Interface edits to a minibinder against TusC

The target is the sulfurtransferase complex subunit TusC from Methylococcaceae.

Target sequence: MIKNFLFVMSQAPHDGAGVQETLDIILTTAAFDQSVSLLFLDDGVLQLHQRQQSEKVGLKDTAAIFQALQIYDVHEYFVESESLQHRGLKPGNLILPVQEVYRKDINALMRRFDRVISA

Starting binder: SAAEIQAYTNLYLRKLKPILKEMEEYAVETGDMDKGKELLVEKGAKAVDEVVALYPDPELRAELEDILRRLAKVFVYVVNLVEN

Co-folded model of the target and the binder:
Amino acid sequence: MIKNFLFVMSQAPHDGAGVQETLDIILTTAAFDQSVSLLFLDDGVLQLHQRQQSEKVGLKDTAAIFQALQIYDVHEYFVESESLQHRGLKPGNLILPVQEVYRKDINALMRRFDRVISA
Amino acid sequence: SAAEIQAYTNLYLRKLKPILKEMEEYAVETGDMDKGKELLVEKGAKAVDEVVALYPDPELRAELEDILRRLAKVFVYVVNLVEN
């Protein structure tokens, strides 16, 4: 049965290990024909910021996996507007084409999904 | 190249689909979900070896294997998410 998954990305990137594991889970879930959407909150929005050093070991793998999301039909990328504003980020500075969602609407967004996974 | 690594990663993920079906059929037929997951882990690990062996550049085989071993580690967790 196809389920609608929302993965909530709330943690800043570490040395790439935690973000890498979450992206592996996301891609594998989508490869098994599930609907996968992403929501970025709090420090999770920093995962979307373009990195200057793409050649460092581990970090370039994370960027490559984000670029692969469209191959697996992961197309919905939500971001909490307040999380961007608090960190001085603009949608034009991000590596994915996000849809901004106000904090007051986050609970309603989450209720649209069969599974909400905190990553 | 990064494009080649992605193509072989996609090949690995496509090999996992029939393994998942085999595990599901085994679990339904026997009622033994734990043994079904054990078979899935075993066959998933074998699929890593199969795909890595197809990669022509020996310098990048280690990188591909590292990626596929990470995916294999999350494989059972993802099956549990999908299956409830």

All structures and outcomes here are computed predictions, and no binding has been measured.

The first mutant is p.Arg70Gln/p.Leu81Phe, both in binder helix 3. Arg70 forms a salt bridge with target Asp24 and rests against target Gln20, while Leu81 meets target Phe5. Under these edits, predicted affinity moves sharply downward, and the starting design remains the incumbent. No reliable bound arrangement emerges. Glutamine gives up the charge pairing and phenylalanine adds bulk, so either could be responsible.

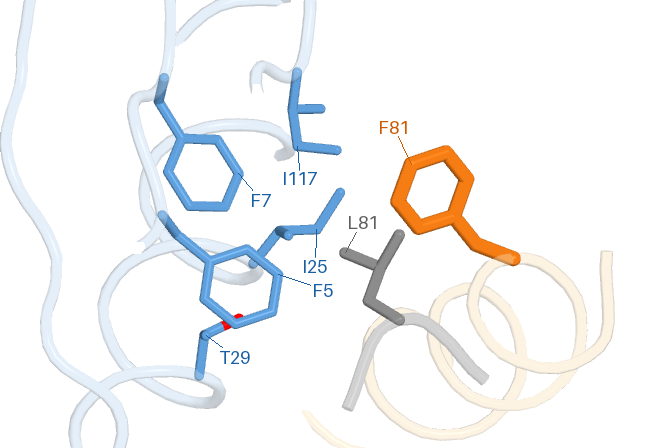
Binder p.Leu81Phe overlaid on the earlier pose, with the old side chain gray, the new one orange, and target Phe5, Phe7, Ile25, Thr29 and Ile117 blue. The close-ups each come from a single predicted structure, whose polar contacts are dashed; a bond that most other predictions lack is treated as absent in the text.

Mutant p.Leu16Lys/p.Leu20Lys replaces two helix 1 leucines that lie against target Phe32. Note: the pair is expected to leave the strength of the complex about unchanged, and it is not kept. Both lysines still reach Phe32, and Lys16 adds a hydrogen bond to target Thr28. Their long hydrocarbon stems probably stand in for leucine.

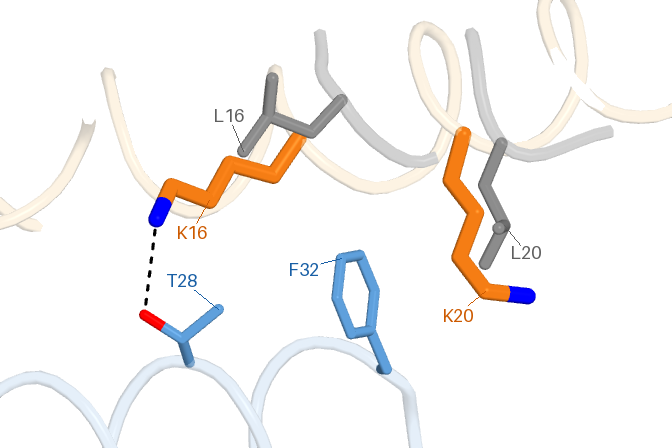
Binder p.Leu16Lys/p.Leu20Lys with target Thr28 and Phe32.

Mutant p.Arg70Lys/p.Val78Ile alters the partner of target Asp24 and a helix 3 valine nestled among target Ile25, Thr28, Thr29 and Phe32. Against the target, this makes for a far worse predicted binder, and the incumbent stays. The mutant cannot be placed with confidence. Although both edits are conservative, lysine may miss arginine's reach and geometry, or isoleucine may overfill a snug site.

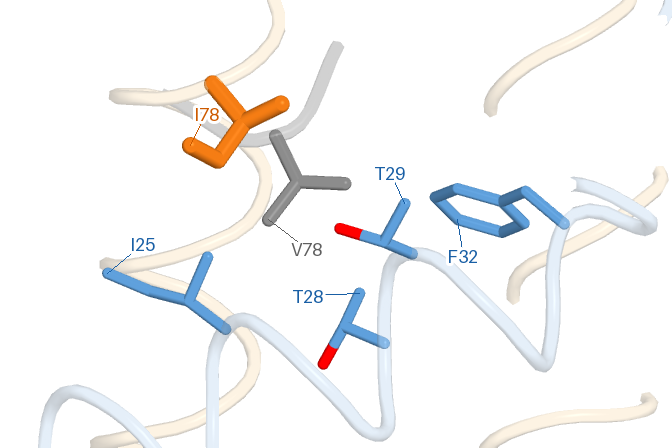
Binder p.Val78Ile overlaid on the earlier pose, with target Ile25, Thr28, Thr29 and Phe32.

In p.Leu13Val/p.Leu81Phe, the helix 1 leucine touching target Ala31 and Tyr72 changes along with the leucine beside target Phe5. Predicted affinity after these edits stands far below that of the incumbent, and the binding mode is uncertain. Phe81 has now appeared in two large losses, which suggests crowding, though it is never tested alone.

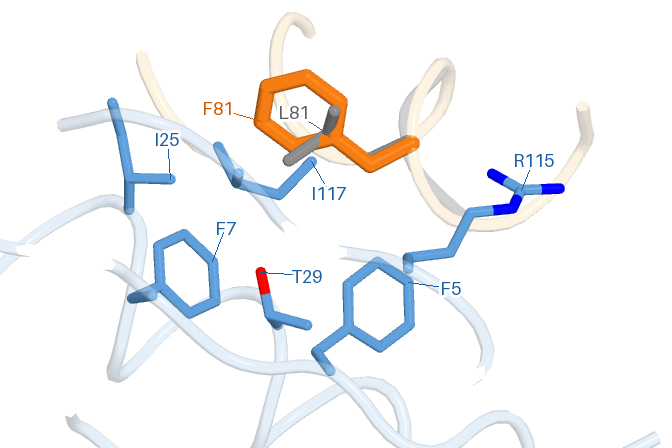
Binder p.Leu81Phe with target Phe5, Phe7, Ile25, Thr29, Arg115 and Ile117.

Mutant p.Tyr77Leu/p.Leu81Pro changes successive turns of helix 3, which contact target Ile25 and Phe5 respectively. Predicted affinity class: severely compromised, so both edits are dropped. There is no trustworthy complex to inspect. Proline lacks the backbone NH used in helical hydrogen bonding and may distort the helix, while losing the tyrosine ring could also matter.

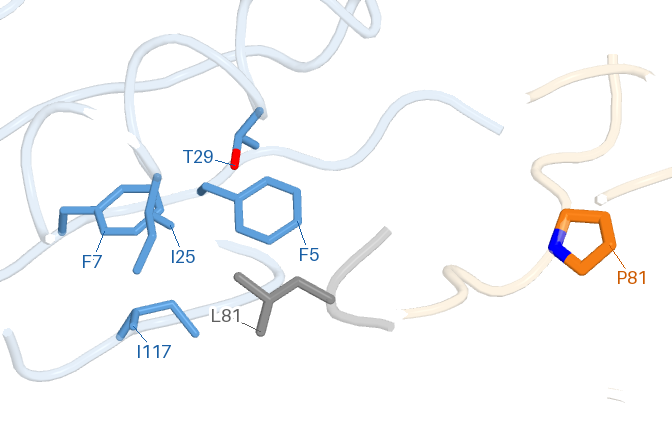
Binder p.Leu81Pro overlaid on the earlier pose, with target Phe5, Phe7, Ile25, Thr29 and Ile117.

Next is p.Lys17His/p.Leu81Met. Lys17, in helix 1, pairs with target Asp33 and leans on target Phe32, while Leu81 sits against target Phe5. Under these edits, computed affinity moves downward, and the incumbent holds. The pose is again unreliable. Histidine is mostly neutral and probably forfeits the salt bridge, and flexible methionine may fit less well than leucine.

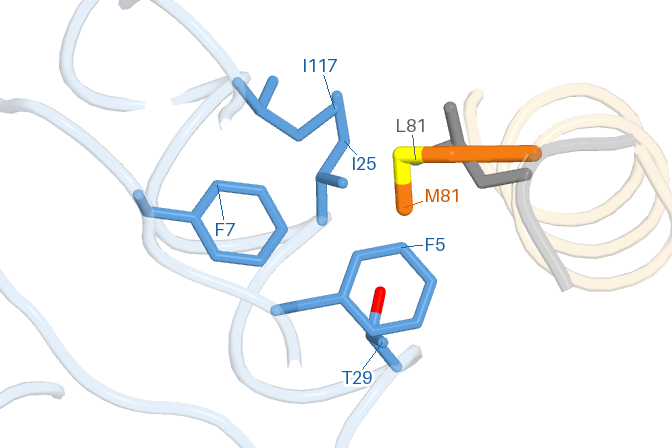
Binder p.Leu81Met with target Phe5, Phe7, Ile25, Thr29 and Ile117.

Mutant p.Arg70Trp/p.Val74Ile changes two helix 3 neighbors of target Asp24, of which the valine also touches target Ile25. Note: the pair is expected to weaken the complex greatly, and it is discarded. No dependable placement is found. As with glutamine and lysine, losing arginine's grip on Asp24 is a plausible cause, but the larger Ile74 may contribute.

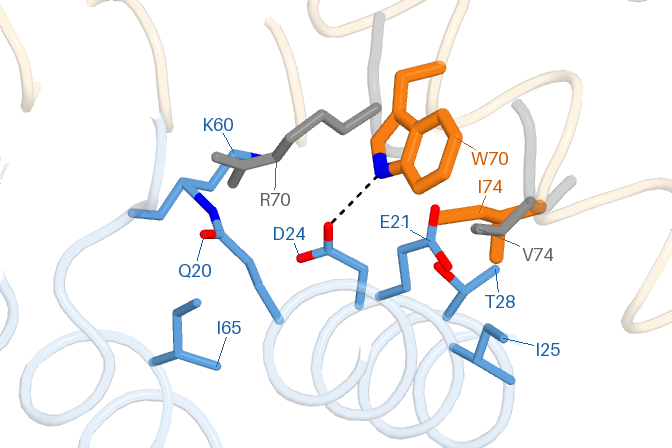
Binder p.Arg70Trp/p.Val74Ile with target residues including Gln20, Asp24, Ile25 and Thr28.

Mutant p.Leu13Glu/p.Asp34Glu replaces the leucine against target Ala31 and Tyr72, plus a helix 2 aspartate with no lasting target contact. Against the target, this makes for a better predicted binder, which becomes the incumbent. Glu13 only grazes target Ile71, and Glu34 stays out of steady contact. The binder shifts, bringing its Ile5 onto target Gln67 and its Tyr12 onto target Ala31 and Tyr72. Binder Asn10 loses its hydrogen bond to Tyr72, and binder Leu16 and Lys17 leave target Phe32. The gain may come from this reseating, since neither glutamate's own contacts explain it.

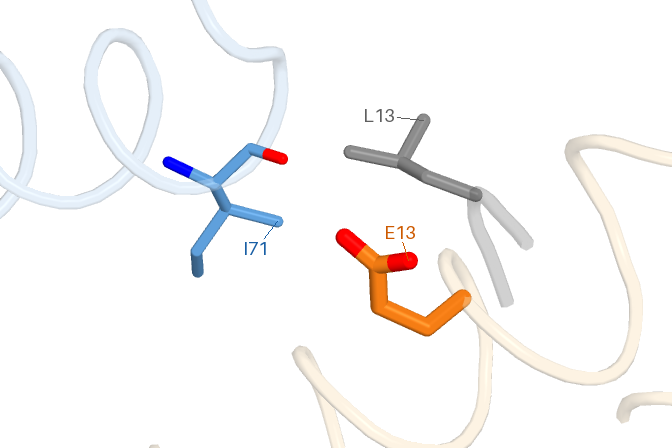
Binder p.Leu13Glu near target Ile71, with the old binder overlaid on the new pose.

Mutant p.Lys21Glu/p.Arg70Phe edits two salt bridges, from helix 1 Lys21 to target Asp33 and from Arg70 to target Asp24. Modelled affinity after these edits stands far below that of the incumbent, which is retained. No convincing complex forms in the prediction. Glutamate probably repels Asp33, and phenylalanine offers Asp24 no countercharge.

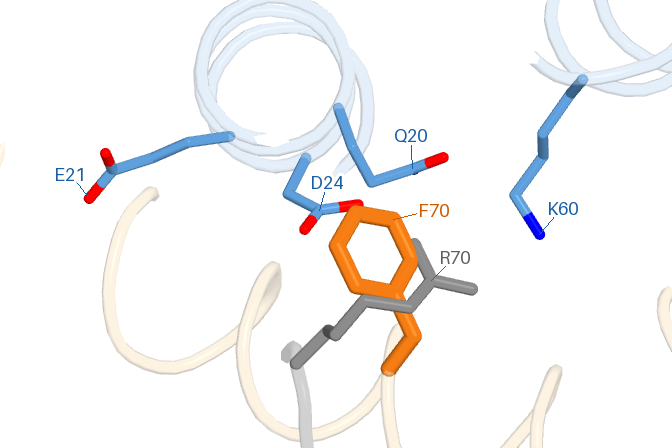
Binder p.Arg70Phe overlaid on the earlier pose, with target Gln20, Glu21, Asp24 and Lys60.

In p.Lys17Glu/p.Val82Lys, the original lysine pairs with target Asp33. The valine, late in helix 3, touches target Gln34 and makes a backbone hydrogen bond to target Lys3. Predicted affinity class: severely compromised, and neither edit is kept. The pose is unresolved, but each edit could put like charges together, Glu17 near Asp33 and Lys82 near Lys3.

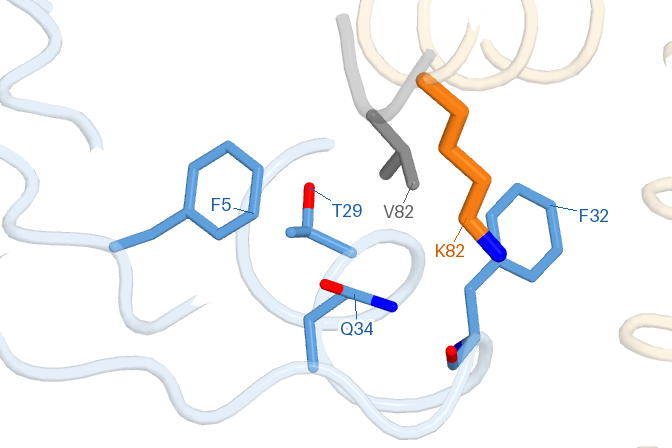
Binder p.Val82Lys overlaid on the earlier pose, with target Phe5, Thr29, Phe32 and Gln34.

Mutant p.Leu71Phe/p.Asn84Leu changes a helix 3 leucine that brushes target Thr28 and Tyr72, and the terminal residue, which has a backbone hydrogen bond to target Arg115. Under these edits, predicted affinity moves steeply downward, leaving the incumbent in place. The new contacts cannot be read reliably. A rigid ring may not fit at position 71, or leucine may suit the polar terminus poorly.

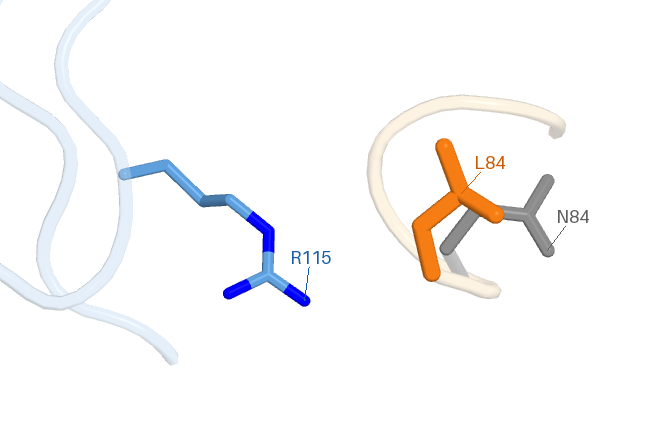
Binder p.Asn84Leu with target Arg115.

Mutant p.Gln6Arg/p.Glu24Tyr lies in helix 1, where Gln6 has no persistent target contact and Glu24 rests on target Phe32. Note: the pair is expected to strengthen the complex greatly, and the mutant becomes the incumbent. Tyr24 keeps the Phe32 contact, while Arg6 has no steady partner. Binder Thr9 gains target Ile71, and binder Tyr12 trades target Ala31 for Ala68 and a backbone hydrogen bond to Tyr72. An aromatic ring likely suits Phe32 better than a carboxylate does, although the two edits are not separated.

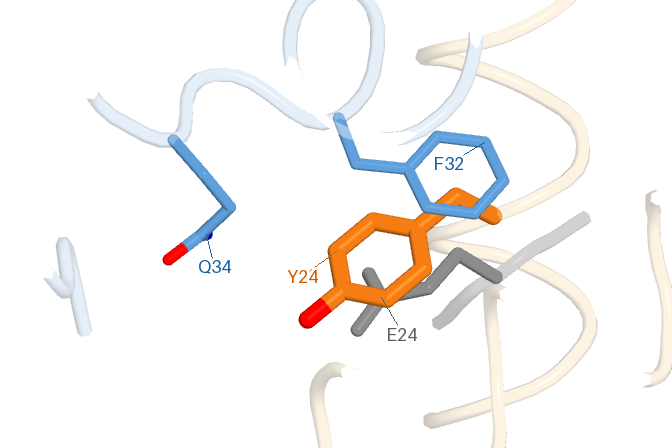
Binder p.Glu24Tyr with target Phe32 and Gln34.

Also in helix 1, p.Leu16Lys/p.Lys21Pro replaces a leucine that skims target Tyr72 and a lysine paired with target Asp33. Against the target, this makes for a far worse predicted binder, and it is set aside. No credible pose results. Lys16 was tolerated in an earlier background, so suspicion falls on proline, which removes a salt bridge and may kink the helix.

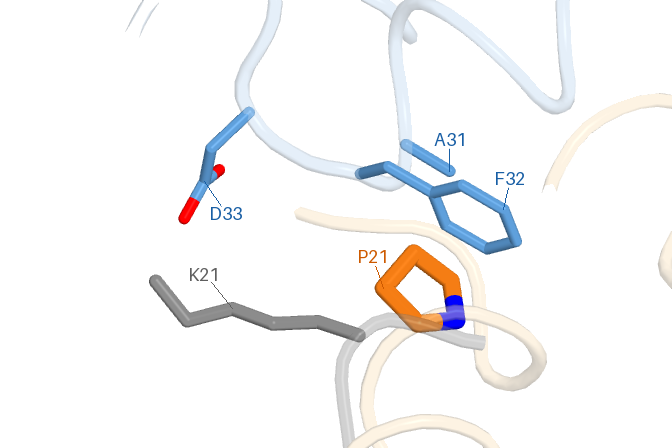
Binder p.Lys21Pro overlaid on the earlier pose, with target Ala31, Phe32 and Asp33.

Mutant p.Ile5Leu/p.Asn84Asp edits opposite ends of the binder, now in faint contact with target Gln67 and Arg115 respectively. Predicted affinity after these edits stands roughly level with that of the incumbent, which stays. Leu5 settles against target Ala64 and Gln67, and Asp84 makes a backbone hydrogen bond to Arg115. These peripheral contacts seem to add little.

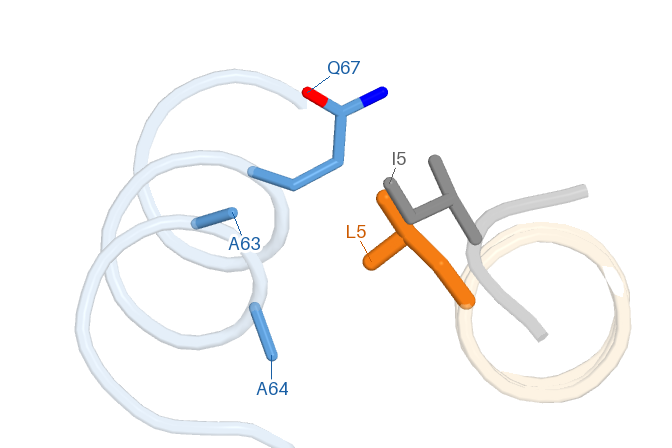
Binder p.Ile5Leu with target Ala63, Ala64 and Gln67.

Mutant p.Asp57Ser/p.Leu71Arg changes a loop aspartate with no stable target contact and the leucine that now lies against target Asp24. Predicted affinity class: improved, and both edits are carried forward. Arg71 forms a salt bridge with Asp24, touches target Leu27 and hydrogen bonds to target Tyr72, while Ser57 remains unengaged. Binder Arg6 now pairs with target Asp61, and binder Asn10 reaches target Gln67 and Ile71, as the recent gains at binder Thr9 and Tyr12 are lost. Arginine's flexible stem and charged tip probably suit this partly acidic patch, though a contribution from Ser57 cannot be excluded.

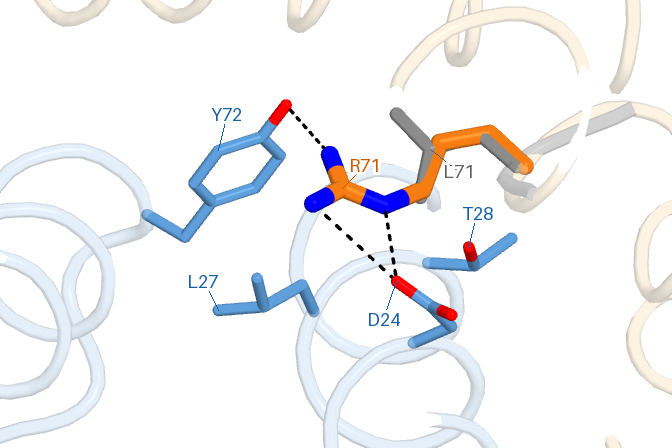
Binder p.Leu71Arg with target Asp24, Leu27, Thr28 and Tyr72.

Mutant p.Tyr24Ser/p.Val82Trp replaces the tyrosine on target Phe32 and the valine touching target Lys3, Phe5 and Gln34. Under these edits, predicted affinity moves downward, and the incumbent holds. Both new residues touch Phe32. Trp82 keeps the backbone bond to Lys3 and adds a hydrogen bond to Gln34, but leaves Phe5. Binder Phe75, Val78 and Val79 all lose Phe32, suggesting that the bulky indole, the missing tyrosine ring or both disturb the cluster around it.

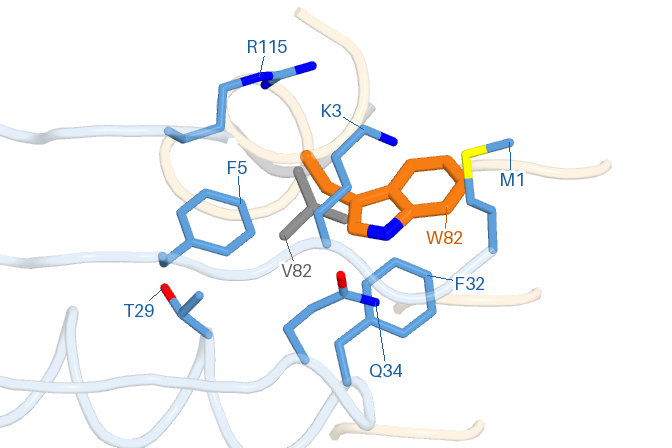
Binder p.Val82Trp with target residues including Lys3, Phe5, Phe32 and Gln34.

The best design overall carries p.Gln6Arg/p.Leu13Glu/p.Glu24Tyr/p.Asp34Glu/p.Asp57Ser/p.Leu71Arg. It is predicted to bind far better than the start, with a confidently modelled interface.

Final binder: SAAEIRAYTNLYERKLKPILKEMYEYAVETGDMEKGKELLVEKGAKAVDEVVALYPSPELRAELEDILRRRAKVFVYVVNLVEN

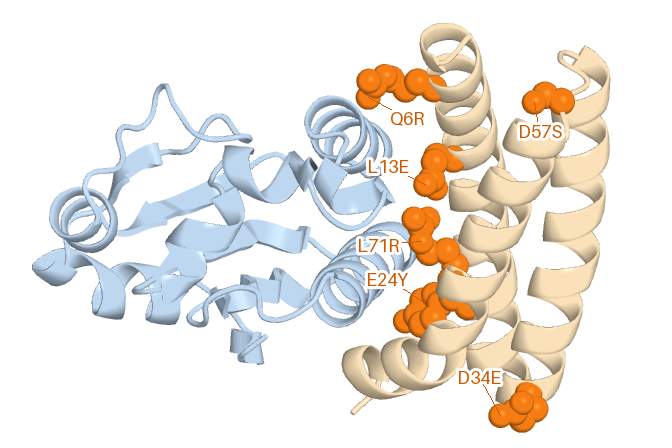
The whole final complex, with the target pale blue, the binder pale orange and side chains that differ from the start as orange spheres.

The predictions favor a close-fitting hydrophobic face on binder helix 3, with Val74, Tyr77 and Val78 against target Ile25, and Leu81 and Val82 against target Phe5. Target Phe32 is best surrounded by binder Phe75, Val78 and Val79, together with an aromatic residue at position 24. Around this core they favor positive side chains facing the target's aspartates: arginines at 70 and 71 for Asp24, Lys21 for Asp33, Lys17 for Asp73 in the final pose, and Arg6 for Asp61. Polar binder residues Asn10 and Glu13 supply hydrogen bonds to target Gln67 and Tyr72.

Because the edits come in pairs, these preferences are inferences. On that basis, the predictions argue against replacing binder Arg70 or Leu81, enlarging the valines at 74, 78 or 82, reversing the charge at 17 or 21, and putting proline in either contact helix.